# A nanobody against an Acetobacter nucleotidyl transferase domain protein

The site posed a mixed chemical problem. On the target's β-strands, a tryptophan lay among glutamines, with acidic and basic side chains nearby. A binder had to cover an aromatic surface while accommodating polar groups that are costly to take out of water.

The target was a polymerase nucleotidyl transferase domain-containing protein from Acetobacter: MDAPAVCQALVSWALTQPTVQGVALVGSYARGAARAESDMDIMILTTAPEGYRENGAWVQDVAWPAEMGLPQQIQDEDHGAVWSRRVWFAAKGDEVELSFGLPSWADTTPLDGGTYRVVSDGCRILYDPAALLEKLLRAVRQS

The starting binder was a nanobody (VHH): DVQLQASGGGSVQAGGSLRLSCVASQNVSTFFALGWYRQVPGSQRERVALILNDNIFYAGSVEGRFTISRDNAKNSIYLQMNNLKPEDSAVYYCRANSSFEYWGQGTQVTVSS

Predicted complex (target, then binder):
Amino acid sequence: MDAPAVCQALVSWALTQPTVQGVALVGSYARGAARAESDMDIMILTTAPEGYRENGAWVQDVAWPAEMGLPQQIQDEDHGAVWSRRVWFAAKGDEVELSFGLPSWADTTPLDGGTYRVVSDGCRILYDPAALLEKLLRAVRQS
Amino acid sequence: DVQLQASGGGSVQAGGSLRLSCVASQNVSTFFALGWYRQVPGSQRERVALILNDNIFYAGSVEGRFTISRDNAKNSIYLQMNNLKPEDSAVYYCRANSSFEYWGQGTQVTVSS
């Protein structure tokens, strides 16, 4: 998939969302190891993660690149501190996984072991209006 | 509650063929997504083939050589692999999605030159 275009769509969407405090690209795309058929993994920090879980309509509000086609299917998974929505797209079978957590997911005192593993595997900041993710990345690099 | 049993792996010389099978413990028509993935040690799993509802997609590296299919009567998903290359050597996993995501245990494919 066109990673820059997807990332831009997500940032444009995040700018309209008053509770969103951070968006990061993680996983193989953040490492530069992705292939055309690779999943894209996004971490979203918000003060109201359950609002996005309860209503899927916001998925349609993201200006996804037209070559992906429309969102066709979703599947949610609860991981406790984080819940995820996997979106399948109709044109090429692209998959985007959007994970939602509270801003405390990025706390550095203490730094959560799970957060450390995600960030260490690869993390690129897309939207960070209060430098929350920047502080996290610095803490992980100093560990 | 859903179980996927992958089989059909083995060793073959380059240019050869193998057919992978994945038997589900329930009707495969209940899944909106059925796929085959492969993993080489030290790398992430990569998608090889996908059935998403009625549409089929392949990774560029296998297109024209591999064919995914399903048989609802046998609750099975297949991957026909033709013209195998050494770079196709990996553990192959089947995947099925409905309310949950399910994975098979994997089957090893080894292609020697």

All structures here were predicted, and all changes in binding were computed from them rather than measured. Residues are numbered sequentially along each chain, not by an antibody scheme. Each trial was built on and compared with the best design so far, called the reference.

In the starting model, binder Phe32, Leu52 and Asn97 surrounded target Trp88, while binder Tyr37, Arg47 and Arg95 engaged target Glu95. The binder's CDR3 loop ran past target Gln75.

## The CDR loops along the target's strands

Trial 1 made Ser98Ile in CDR3, where the serine only grazed target Gln75. The variant ranked worse than the starting design. It could not be placed reliably on the target, so its contacts were unknown. A β-branched, nonpolar side chain may have suited this polar spot poorly.

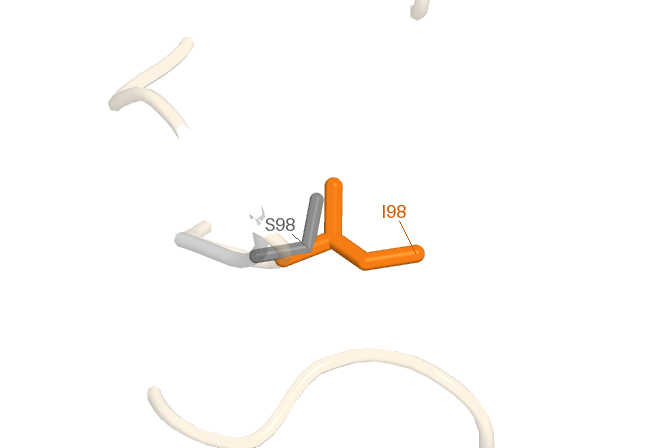
Ser98Ile is laid onto the reference pose, old side chain gray and new orange, with no target residue (blue in other close-ups) near enough to draw. Dashes in these pictures mark polar contacts in a single prediction; the text counts only contacts that most of the models share.

Trial 2 combined Asn53Lys and Phe57Ile in CDR2. Asn53 lightly touched target Gln72 and Gln73, and Phe57 lay against target Ala91, Lys92 and Gly93. The modelled interaction got weaker, and no dependable pose emerged. Losing a flat ring against that target loop was a plausible cost, but the two substitutions were not separated.

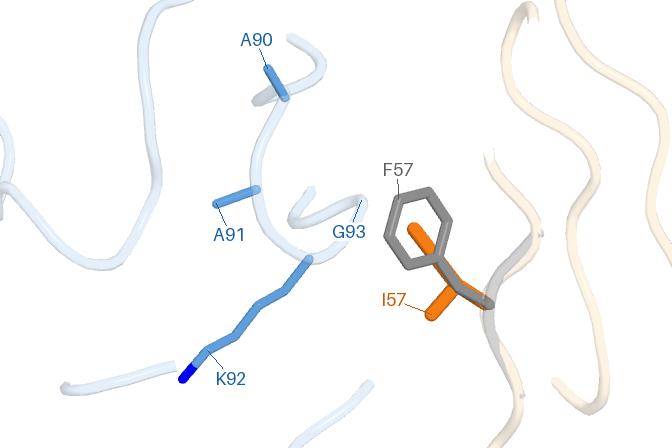
Phe57Ile is overlaid on the reference pose beside target Ala90, Ala91, Lys92 and Gly93.

Trial 3 made Phe32Leu in CDR1, replacing a ring that rested on target Gln73 and Trp88. This was expected to reduce affinity, and the starting design remained the reference. The binding geometry was uncertain, but leucine probably could not reproduce the broad contact of an aromatic ring with tryptophan.

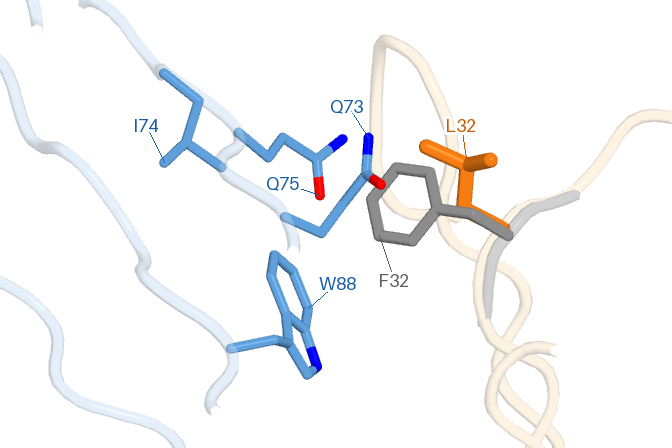
Phe32Leu is overlaid on the reference pose with target Gln73, Ile74, Gln75 and Trp88.

Trial 4 paired Asn53Gly in CDR2 with Ser98Arg in CDR3. Both old residues made marginal contact, the asparagine with target Gln72 and Gln73 and the serine with target Gln75. The pair ranked better and became the reference. Gly53 had no persistent partner, while Arg98 formed a backbone hydrogen bond to target Gln75. Arginine may have favored a useful loop conformation, or glycine may have relaxed CDR2, and neither could be credited alone.

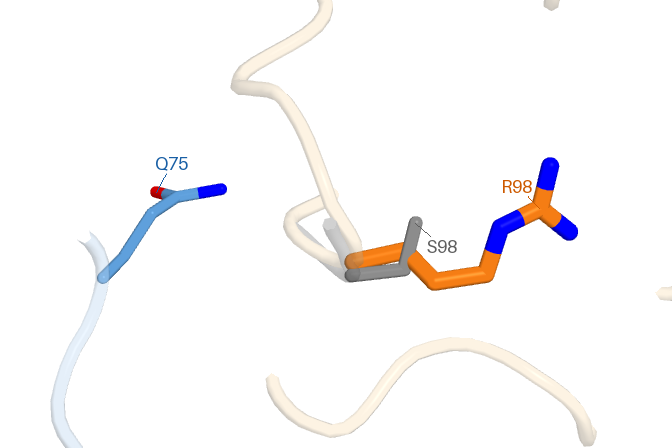
Ser98Arg is shown with target Gln75.

## CDR1 at the target's tryptophan

Trial 5 made Phe32Tyr. In the new reference, the phenylalanine contacted target Gln73, Gln75 and Trp88. The modelled interaction became much weaker, with no trustworthy pose. Since tyrosine adds only a hydroxyl, the ring tip may have lacked room or a hydrogen-bond partner for it.

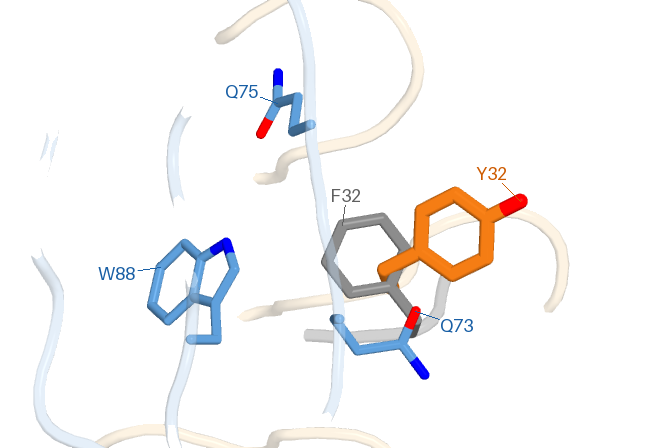
Phe32Tyr is shown among target Gln73, Gln75 and Trp88.

Trial 6, Phe32Val, removed the same ring from target Gln73, Gln75 and Trp88. It ranked worse. The new contacts were unresolved, though valine was probably too short to cover the same surface.

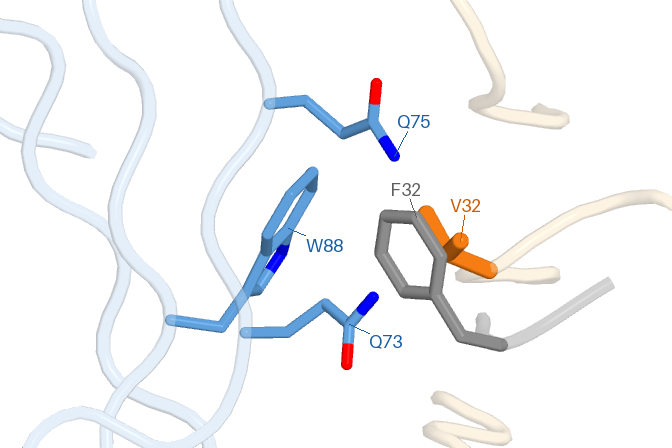
Phe32Val is shown facing target Gln73, Gln75 and Trp88.

Trial 7 tried Phe32Ile against those same target residues. It was expected to reduce affinity, and its placement was uncertain. With leucine, valine and isoleucine all behind phenylalanine, the position appeared to depend on shape as well as hydrophobicity.

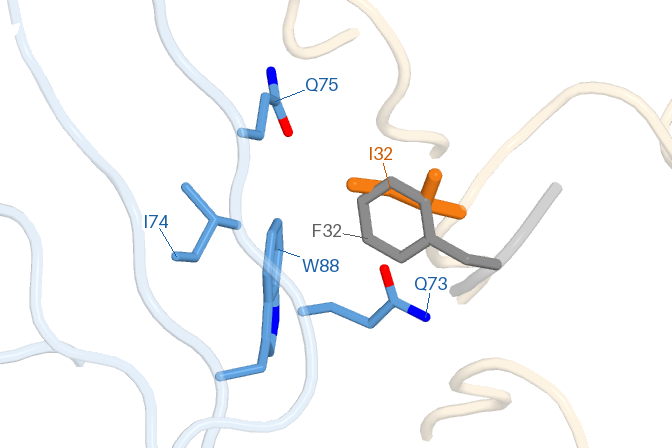
Phe32Ile is shown with target Gln73, Ile74, Gln75 and Trp88.

## CDR3 beside the target's glutamine and arginine

Trial 8 made Arg98Leu, at the residue whose backbone bonded to target Gln75. The variant ranked far worse and gave no reliable pose. Leucine has the same backbone groups, so the side chain evidently mattered, perhaps through charge or loop conformation. Together with Ser98Ile, this suggested a preference for polar residues here.

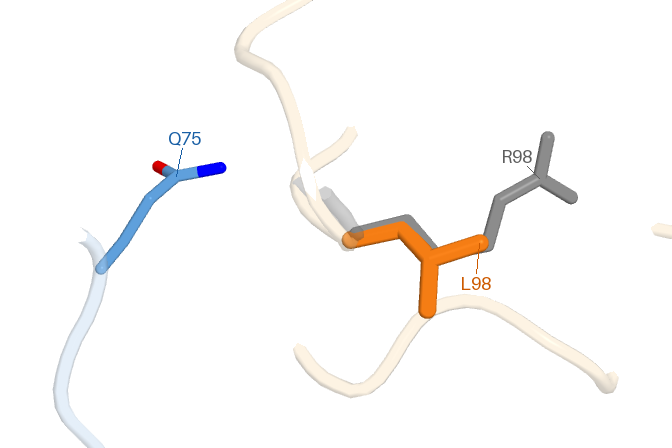
Arg98Leu is overlaid on the reference pose next to target Gln75.

Trial 9 made Glu101Met in CDR3, where the glutamate just brushed target Gln75 and Arg86. The modelled interaction got stronger, and the substitution was carried forward. Met101 lay against target Arg86. Glutamate might seem the natural partner for arginine, but it had formed no salt bridge, and a flexible nonpolar chain probably fitted better along the arginine's side.

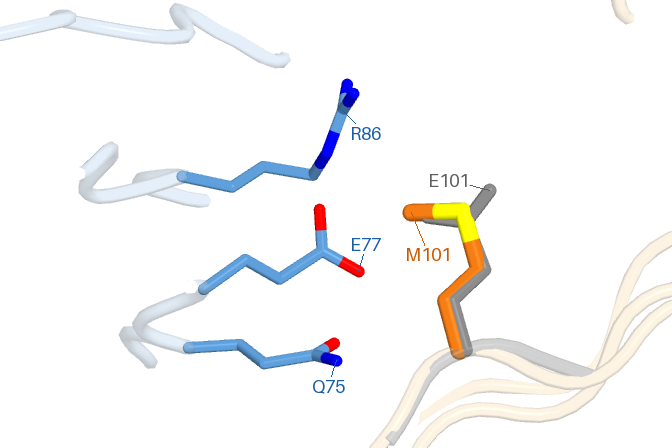
Glu101Met is shown with target Gln75, Glu77 and Arg86.

## The tryptophan's surroundings and the CDR3 loop

Trial 10 combined Phe32Tyr in CDR1 with Leu52Met in CDR2. Both old residues touched target Trp88, with Phe32 also on target Gln73 and Leu52 on target Gln72. The pair was expected to reduce affinity greatly, and no clear pose was found. Tyrosine had already been very costly alone, so little could be learned about methionine.

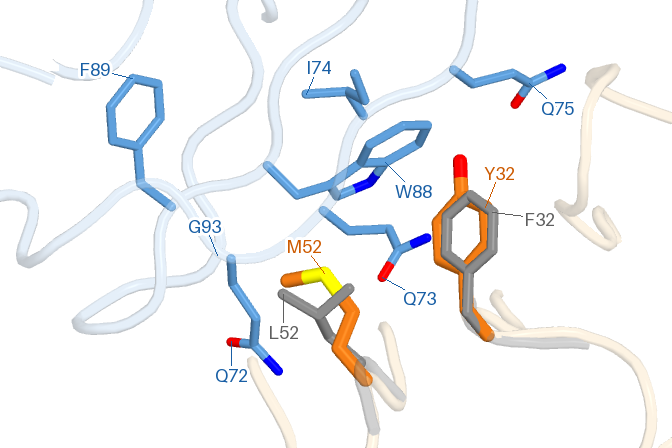
Phe32Tyr and Leu52Met are overlaid on the reference pose near target residues including Gln72, Gln73, Gln75 and Trp88.

Trial 11 made Asn97Gly and Met101Thr in CDR3. Asn97 hydrogen-bonded to target Gln75 and leaned on Trp88, while Met101 covered target Arg86. The design ranked far worse and could not be positioned with confidence. Glycine removed a side chain with both polar and packing roles, and threonine shortened the reach toward the arginine. Either loss could have been responsible.

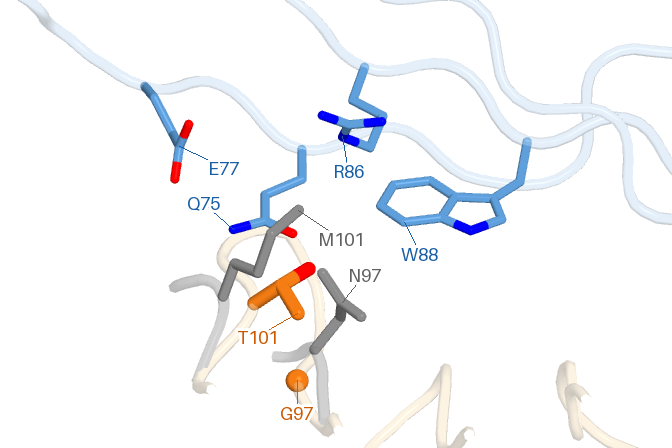
Asn97Gly and Met101Thr are overlaid on the reference pose with target Gln75, Glu77, Arg86 and Trp88.

Trial 12 made Ala33Thr in CDR1, where the alanine scarcely reached target Trp88. The modelled interaction got much weaker. Thr33 did pack against the tryptophan, so the contacts did not explain the result. Its extra bulk or hydroxyl may have disturbed neighboring binder residues.

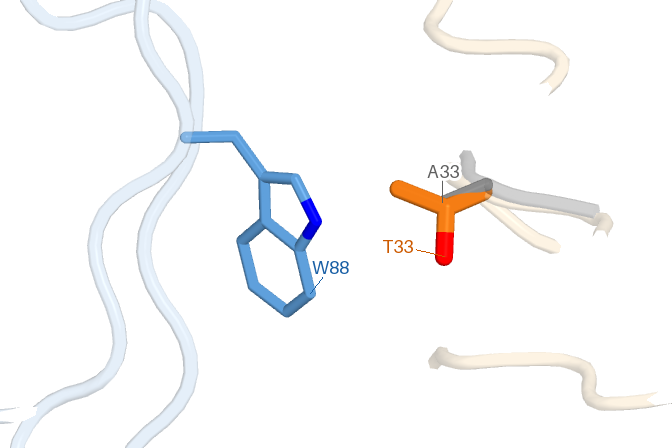
Ala33Thr is shown beside target Trp88.

Trial 13 joined Ala33Ile in CDR1 to Phe100Tyr in CDR3. The alanine sat at the fringe of target Trp88, and the Phe100 backbone hydrogen-bonded to target Gln75. A large reduction in affinity was predicted, with no settled pose. Crowding at binder position 33 would fit the threonine result, although Tyr100 could also have contributed.

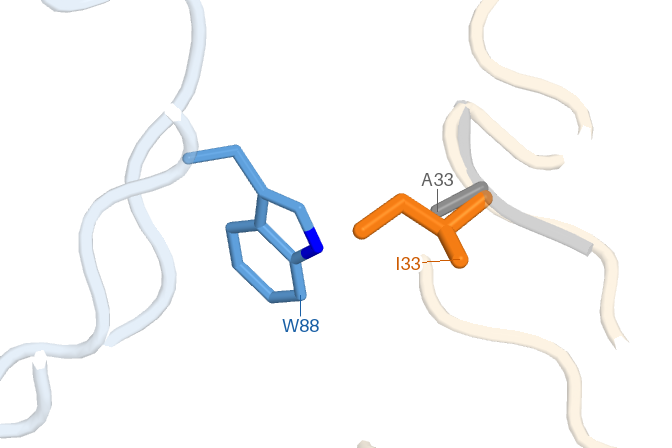
Ala33Ile is overlaid on the reference pose beside target Trp88.

Trial 14 introduced Phe32Trp and Asn97Trp. Both old residues flanked target Trp88, with Phe32 also touching target Gln73 and Asn97 bonding to target Gln75. The variant ranked far worse, and its contacts could not be assigned. Two indole rings may have overfilled the space, and the asparagine's amide was lost as well.

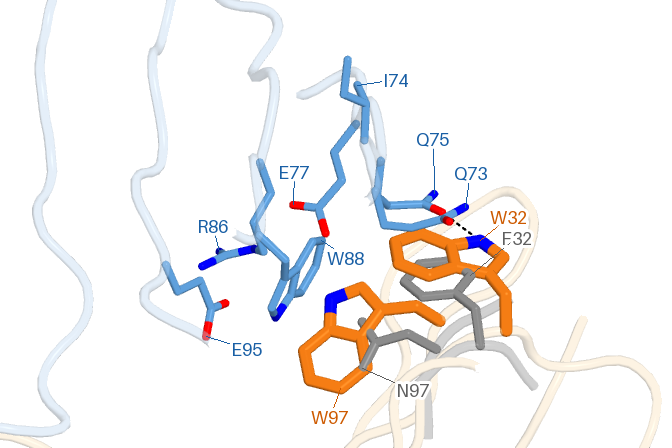
Phe32Trp and Asn97Trp are shown among target residues including Gln73, Gln75, Arg86, Trp88 and Glu95.

Trial 15 made Ser99Arg and Phe100Arg in CDR3. In the reference, Ser99 skimmed target Gln75 and Asp76, and Phe100 made its backbone hydrogen bond to Gln75. The pair was expected to enhance affinity and was kept. Arg99 still only skimmed the same residues, and Arg100 made slight contact with target Gln75 without the hydrogen bond. Direct contacts thus did not account for the gain. Longer-range attraction to target Asp76 and Glu77 was one possibility.

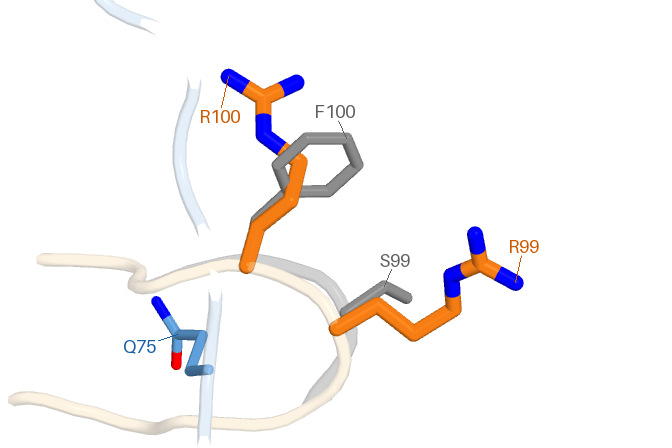
Ser99Arg and Phe100Arg are shown with target Gln75.

## The whole interface

The best design came from trial 15 and carried Asn53Gly, Ser98Arg, Ser99Arg, Phe100Arg and Glu101Met. It ranked far better than the start, and its predicted interface was of moderate confidence.

Its sequence was: DVQLQASGGGSVQAGGSLRLSCVASQNVSTFFALGWYRQVPGSQRERVALILGDNIFYAGSVEGRFTISRDNAKNSIYLQMNNLKPEDSAVYYCRANRRRMYWGQGTQVTVSS

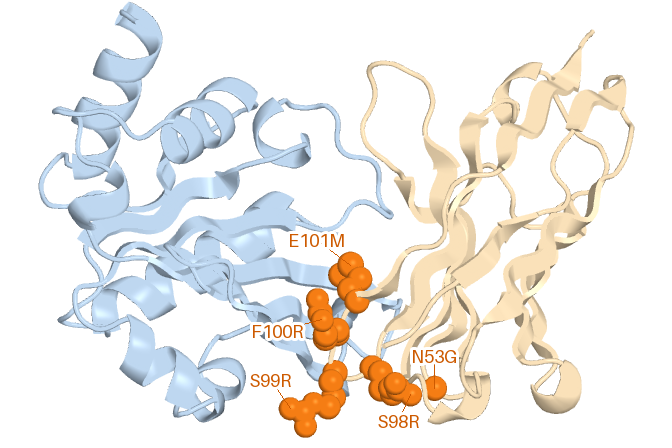
The final complex is shown with the target pale blue, the binder pale orange and the side chains that differ from the start as orange spheres.

Several polar contacts appeared in both the starting and final models. Binder Tyr37 hydrogen-bonded to target Glu95, and binder Arg47 and Arg95 formed salt bridges with it, although Arg95 also lay near the like charge of target Arg86. Binder Glu46 paired with target Arg35, and binder Ala59 and Gly60 met target Glu37. None of these binder residues was varied, so their importance was inferred from structure alone.

The predictions favored a close fit around target Trp88, with phenylalanine at binder position 32 and a small alanine at 33. They were also consistent with keeping binder Leu52 and Asn97 on that tryptophan and Phe57 on the adjacent loop, though these were changed only in pairs. In CDR3, they favored methionine at 101 against target Arg86 and arginine at 98 beside target Gln75. Arginines at 99 and 100 were supported only together, and glycine at 53 only alongside Arg98. The changes to avoid, by these predictions, were aliphatic or larger aromatic residues at 32, β-branched bulk at 33 and nonpolar side chains at 98.